Student: What surface does this 90-residue minibinder cover on its target, the gammaproteobacterial UPF0250 protein CMP96_02780?

The target sequence is: MQQPPTIEFPCEYPIKVIGIASTEFRQSVVRILKSFDERLSDQAIAVQPSAKGNYESIKVTLTATSESMLVKLFAELKTLPDLKMVL

The starting binder is: DDDDDDVVFTESEKKILKPLKDNADELKSEESFSKEVKKLADKVFRQRIRLRSYLNSKDKEKRKKFYKKIEKYADELMDALDKEADAKKQ

Predicted complex (target, then binder):
């Protein structure tokens, strides 16, 4: 029986972040994302507000280079007070 | 409907999942959110787990199907959060 599937690095890792719609929240998320992937441009980051504008999602696909990169990334995002969900 | 609930996690995947699980648990503990929001948060987290099994998959169609499921549930979660925030004006 083979081992369960694992993530092979490097890989393209889709990330979506949902939180309270604010400029500060979005800027904090973008800053964190760019600190982990130096090749990210603003064009690669998609922001979509909710229908009533209370929340927004921030979507990006990063080049994940290691397990520890993902662990650190998710830990930093979790510290944001306006964050509701990281995917 | 595909159902691949029997995926076993590596130790690496458990470490990555812990911050995401803690995030979902924090959302579930918030009294101001409905049971529907909490249920959707759980669904999104579970679908994220399934996607990990297919990030490097040769089966591109199955990977695409899991991406679509995650997007669907994430949109539903954001819609539910949004609607409930609006309803709490009073």
């Amino acid at each position: 029986m083979q081992q369960p599937p694992t993530i092979e690095f490097p890989c393209e890792y889709p990330i979506k972040v949902i939180g309270i719609a604010s400029t500060e929240f979005r800027q904090s998320v973008v800053r964190i994302l760019k600190s982990f992937d130096e090749r990210l441009s603003d064009q690669a980051i998609a922001v979509q507000p909710s229908a009533k504008g209370n929340y927004e999602s921030i979507k990006v696909t990063l080049t994940a280079t290691s397990e520890s990169m993902l662990v650190k990334l998710f830990a930093e995002l979790k510290t944001l007070p306006d964050l509701k969900m990281v995917l | 409907d595909d159902d691949d609930d029997d995926v076993v996690f590596t130790e690496s995947e458990k470490k990555i999942l812990k911050p995401l699980k803690d995030n979902a648990d924090e959302l579930k503990s918030e009294e101001s959110f409905s049971k529907e929001v909490k249920k959707l948060a759980d669904k999104v987290f579970r679908q994220r787990i399934r996607l990990r099994s297919y990030l490097n998959s040769k089966d591109k169609e199955k990977r695409k199907k899991f991406y679509k499921k995650i997007e669907k549930y994430a949109d539903e979660l954001m819609d539910a959060l949004d609607k409930e925030a609006d309803a709490k004006k009073q």

Tutor: Its three helices cover a target helix bearing Glu67, Phe74 and Lys78, neighbouring strands including Met85 to Leu87, and the loop around Lys52. All structures and binding effects here are computed, not measured, and may be mistaken. Each variant is compared with the parent, the best design so far.

Student: Binder Ser53 grazes target Pro5, Leu77 touches target Met85, and Leu81 target Tyr55. Is S53D/L77M/L81W tighter or looser?

Tutor: Neither; predicted affinity about matches the parent's. Met77 keeps the contact and Trp81 adds target Lys84, but Asp53 holds nothing and losses elsewhere may offset the gain.

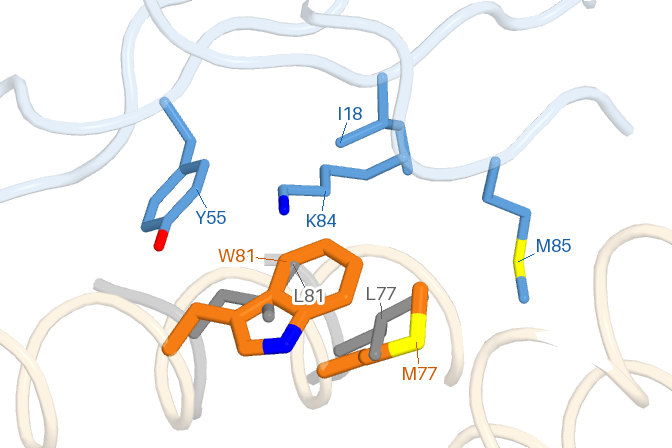
L81W and L77M near target Tyr55, Lys84 and Met85, with old side chains gray, new ones orange and target residues blue. Each close-up shows one of several predicted models, with close polar atoms joined by dashes; only those that persist from model to model count as bonds in the text.

Student: Binder Leu20 meets target Phe74 and Val86, Phe33 brushes target Tyr55 and Lys84, and Asp86 pairs with target Lys52. Does L20W/F33L/D86L stick better?

Tutor: No, predicted binding stays roughly level. Trp20 trades target Val86 for Leu70, Leu33 loses touch, and Leu86 meets target Lys52 without a salt bridge.

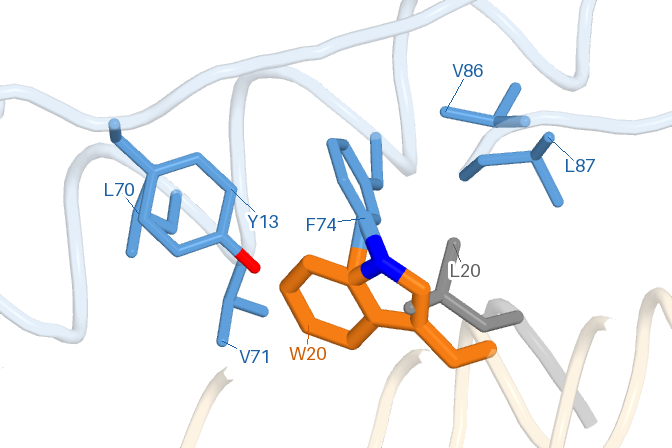
L20W near target Leu70, Phe74 and Val86.

Student: Binder Ser12 hydrogen-bonds to target Glu67, Glu26 pairs with target Lys78, and Tyr67 touches target Pro14. Does S12A/E26Q/Y67K lose affinity?

Tutor: No, affinity is predicted to hold. All those contacts vanish, suggesting they are dispensable here.

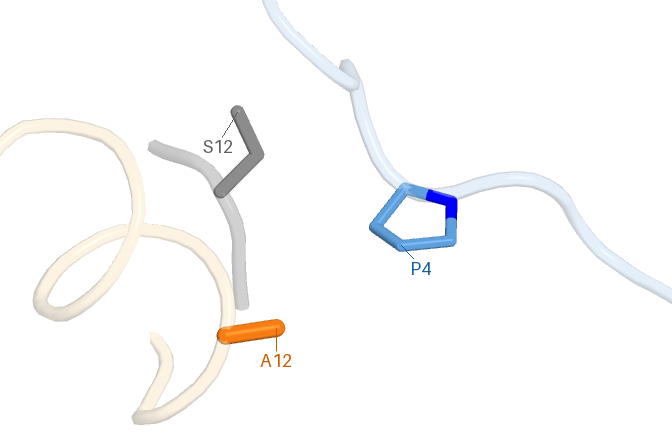
S12A near target Pro4, with the old binder overlaid on the new pose.

Student: Binder Leu55 rests against target Ile7 and Tyr13. Does L55A damage binding?

Tutor: It doesn't; modelled binding is stable. Alanine reaches neither, so this hydrophobic contact probably contributes little.

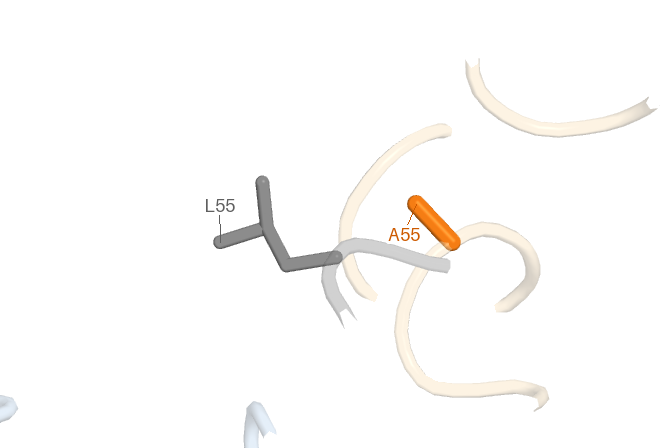
L55A, with the old binder overlaid on the new pose and no target residue close enough to draw.

Student: Suppose S12D replaces the serine bonded to target Glu67. Is binding predicted to drop?

Tutor: No, it should stay level. Asp12 puts like charges together, which this spot apparently tolerates.

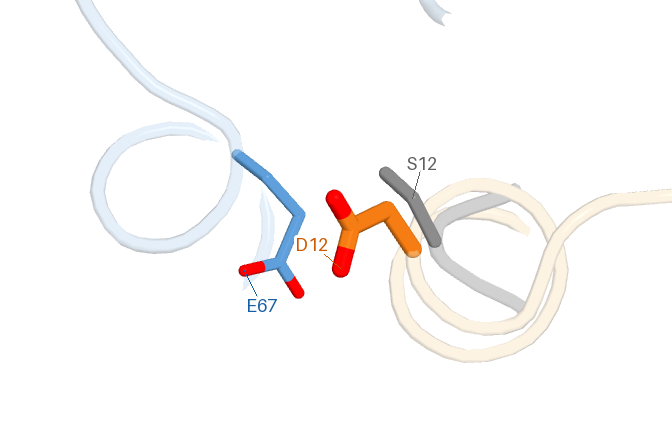
S12D beside target Glu67.

Student: Binder Asn56 hydrogen-bonds to the backbone of target Glu8. How does N56E change binding?

Tutor: It leaves predicted binding as is. Glu56 bonds to target Thr6's backbone instead, plausibly an even exchange.

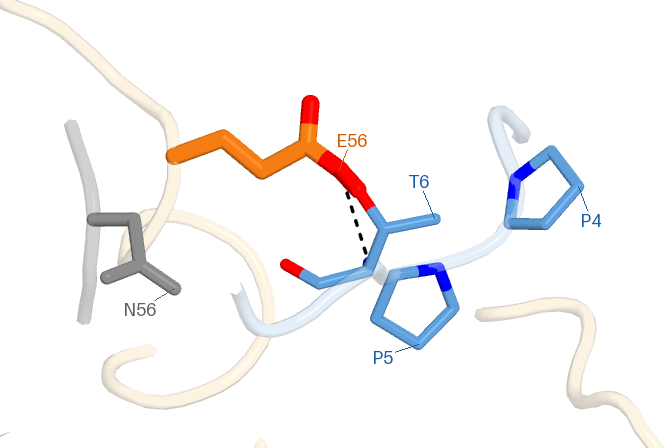
N56E near target Pro4, Pro5 and Thr6, with the old binder overlaid on the new pose.

Student: Binder Lys15 skims target Val71. Is K15R tighter or looser?

Tutor: Neither, by prediction. Arg15 gains a salt bridge to target Glu67, but water may compete for these charges, limiting the benefit.

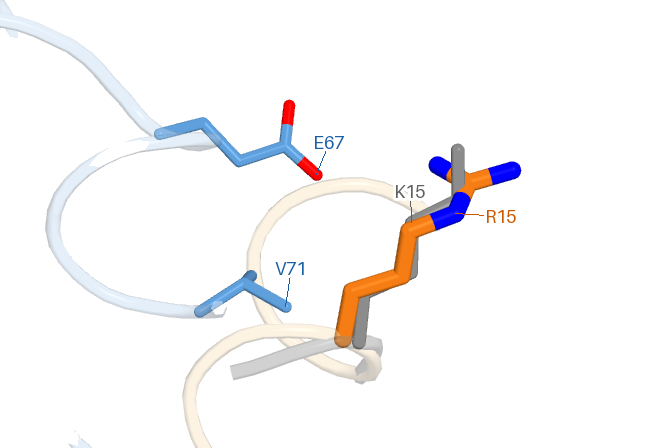
K15R near target Glu67 and Val71.

Student: Binder Tyr67 leans on target Pro14. Does Y67W stick better?

Tutor: Yes, predicted binding improves, making this the new parent. Trp67 keeps target Pro14 and adds Ile15 and Leu87; its broader ring likely covers more nonpolar surface.

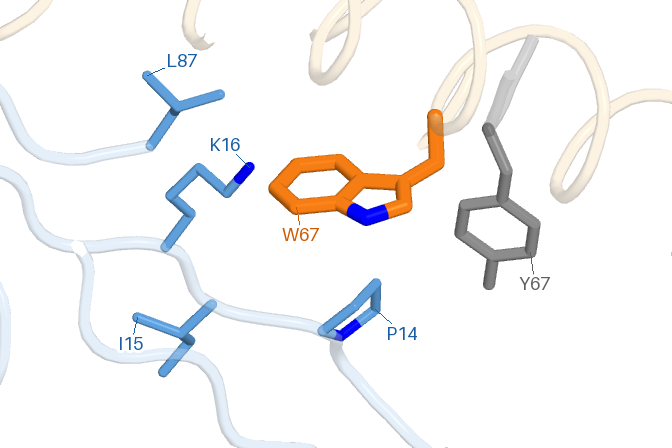
Y67W near target Pro14, Ile15 and Leu87.

Student: Binder Asp22 grazes target Lys78, Ala74 touches target Leu87, and Asp86 bonds to target Lys52 and Asn54. Does D22E/A74Q/D86K lose affinity?

Tutor: Yes, predicted affinity falls. Glu22 pairs with target Lys78 and Gln74 adds target Lys16, but Lys86 loses the loop. Since leucine was tolerated there, repulsion from target Lys52 is a suspect, though crowding by Gln74 could also matter.

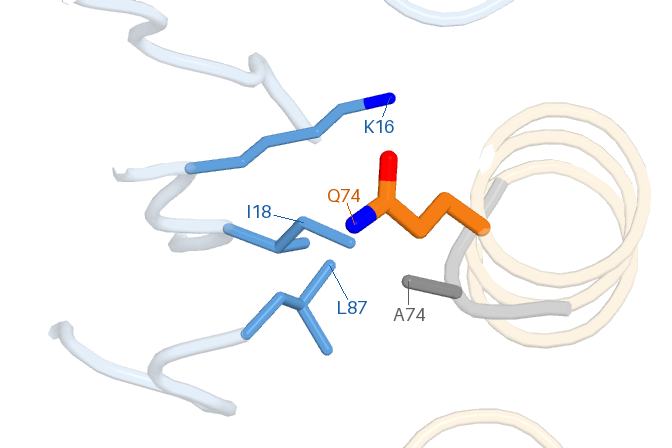
A74Q near target Lys16, Ile18 and Leu87.

Student: Binder Val44 touches target Met85, Asp75 pairs with target Lys16, and Asp82 hydrogen-bonds along target Ser50 to Asn54. Does V44I/D75K/D82K damage binding?

Tutor: It does; predicted binding suffers severely. The pose changes and none of the new residues holds a contact. Lysines now replace acids that faced target lysines, and Lys82 cannot accept the loop's hydrogen bonds. That is a likely cause, although no mutation is isolated.

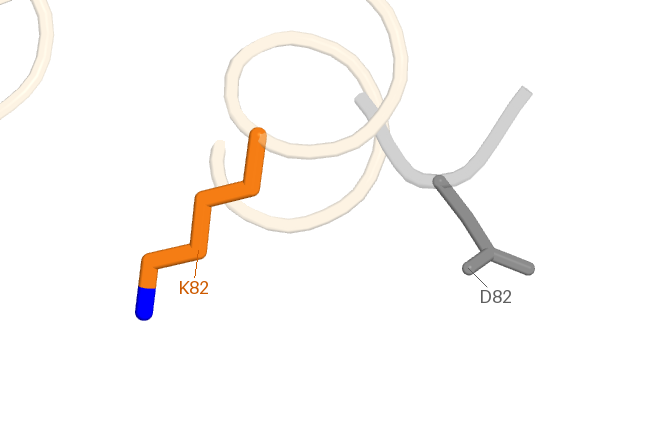
D82K, with the old binder overlaid on the new pose and no target residue close enough to draw.

Student: Binder Pro19 meets target Phe74 and Lys78, Asn23 touches target Met85 and bonds to target Val86's backbone, and Trp67 covers target Pro14, Ile15 and Leu87. Should binding drop with P19E/N23Q/W67L?

Tutor: Yes, it is predicted to drop. Glu19 and Gln23 only skim the target, Leu67 retains just target Pro14, and the backbone bond goes. Thinner hydrophobic packing may explain it.

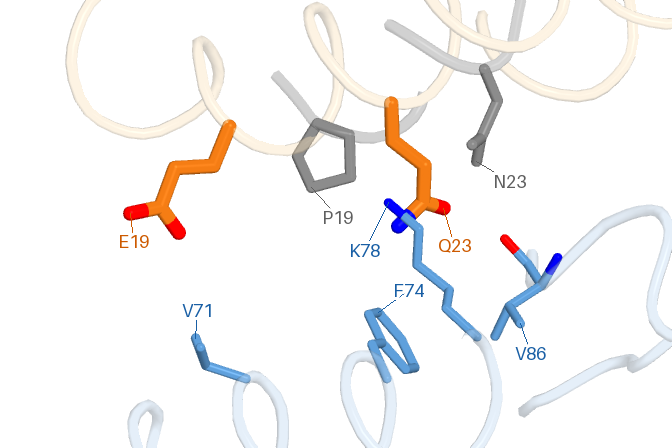
N23Q and P19E near target Phe74, Lys78 and Val86, with the old binder overlaid on the new pose.

Student: Binder Lys58 has no lasting contact, Leu77 touches target Met85, and Met78 nestles among target Ile18, Ser50 and Tyr55 to Ser57. How does K58L/L77T/M78W change binding?

Tutor: It erodes predicted binding sharply, and the binder cannot be placed reliably. Tryptophan may be too bulky there, or threonine may weaken the helix, but both are guesses.

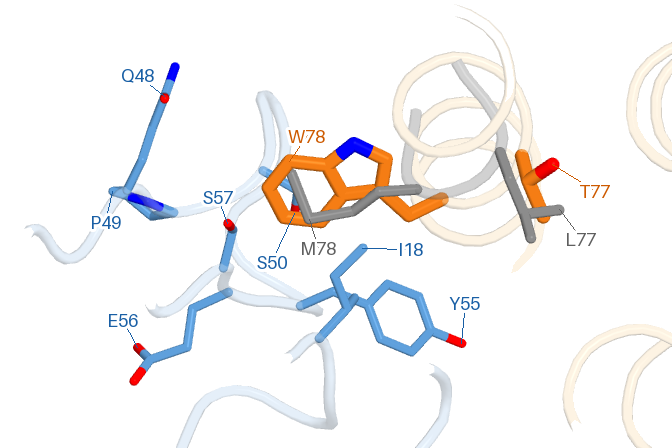
M78W and L77T near target Ile18, Ser50 and Tyr55.

Student: Binder Ile16 meets target Leu70, Val71 and Phe74, Asp22 grazes target Lys78, and Leu77 touches target Met85. Is I16K/D22E/L77F tighter or looser?

Tutor: Looser, in the prediction. Phe77 adds target Ile18 and Lys84, but the pose shifts, and Lys16, Glu22 and the binder's Asn23 lose contact. A charge facing that hydrophobic patch is probably unwelcome, though Phe77's bulk could contribute.

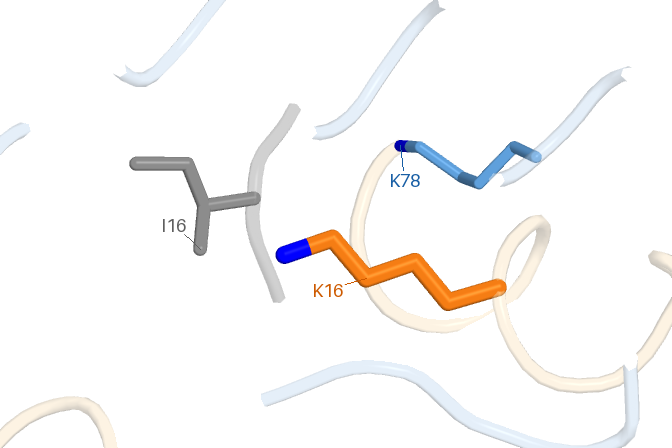
I16K near target Lys78, with the old binder overlaid on the new pose.

Student: Binder Asn23 touches target Met85 and bonds to target Val86's backbone, while Ala24 and Ser57 have no stable contacts. Does N23F/A24L/S57K stick better?

Tutor: Yes, modelled binding improves, and this becomes the parent. Phe23 sits among target Phe74, Leu77, Lys78, Leu83 and Val86, Leu24 reaches target Met85, and Lys57 stays free. Together, the hydrophobic pair likely buries enough surface to outweigh the lost hydrogen bond.

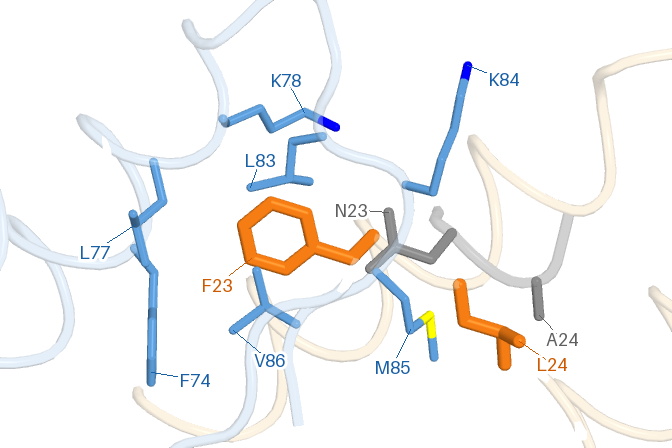
N23F and A24L near target Phe74, Leu77, Leu83, Met85 and Val86.

Student: Binder Leu51 has no lasting contact, Asn56 now engages target Thr6 and Ile7, and Asp86 bonds to target Lys52 and Asn54. Does L51T/N56A/D86E lose affinity?

Tutor: No, predicted affinity rises, so these mutations are kept. Thr51 stays free, Ala56 only brushes the target, and Glu86 keeps both partners without the salt bridge. The contacts don't explain the gain.

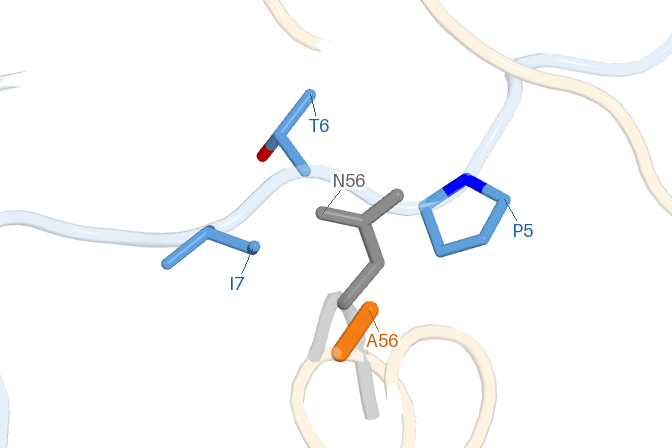
N56A near target Pro5, Thr6 and Ile7.

Student: Binder Met78 still meets target Ile18, Ser50 and Tyr55 to Ser57. Does M78V damage binding?

Tutor: It doesn't; computed binding is stable. Val78 keeps just target Ile18 and Ser50, while salt bridges form elsewhere. Methionine's full reach seems unnecessary.

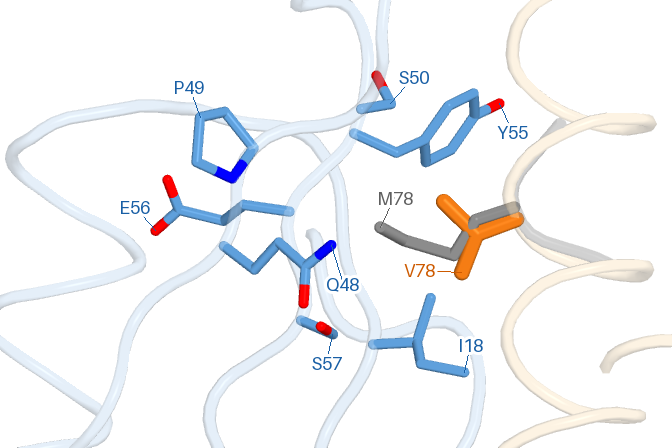
M78V near target Ile18, Ser50 and Tyr55.

Student: Binder Ser12 bonds to target Glu67, Glu13 grazes target Ile7, and Lys15 target Val71. Should binding drop with S12A/E13M/K15R?

Tutor: No, it is predicted to stay level. Ala12 touches target Glu67 without the bond, Met13 meets target Ile7, and Arg15 makes only glancing contact. This edge again appears permissive.

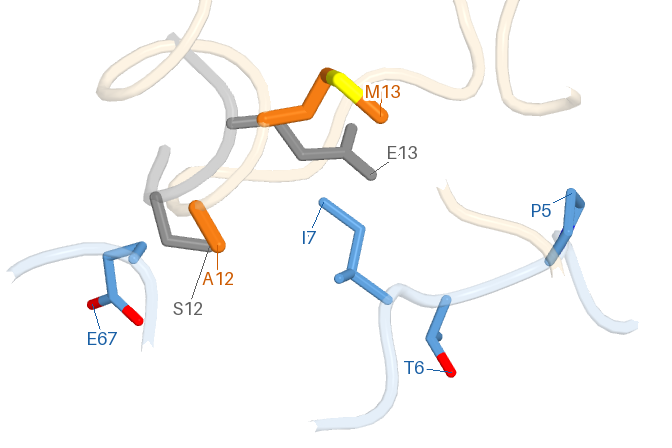
S12A and E13M near target Ile7 and Glu67.

Student: Which design comes out best?

Tutor: The one carrying N23F/A24L/L51T/N56A/S57K/Y67W/D86E. It is predicted to bind far better than the start, with a confidently modelled interface.

Its sequence is: DDDDDDVVFTESEKKILKPLKDFLDELKSEESFSKEVKKLADKVFRQRIRTRSYLAKKDKEKRKKFWKKIEKYADELMDALDKEAEAKKQ

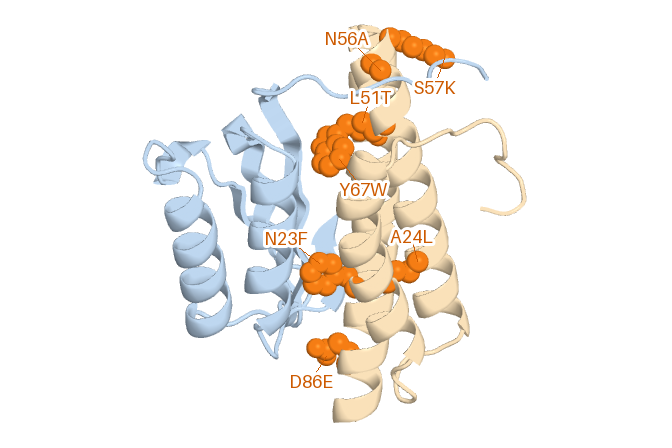
The final complex, with target pale blue, binder pale orange and side chains that differ from the start as orange spheres.

Student: What does this target want from a binder?

Tutor: The predictions favor hydrophobic coverage around target Phe74, Met85 and Val86, supplied by binder Ile16, Pro19, Leu20, Phe23 and Leu24. They favor tryptophan at binder position 67 against target Pro14, the only improvement traced to a single mutation. On the binder's third helix, they support a moderate nonpolar residue at 78 and keeping Asp82 to hydrogen-bond with the target's Lys52 loop, with Glu86 alongside.

They argue against lysine at binder positions 16, 75, 82 and 86 and tryptophan at 78, although each warning comes from combined mutations. Adjusting polar contacts with target Glu67 makes little predicted difference.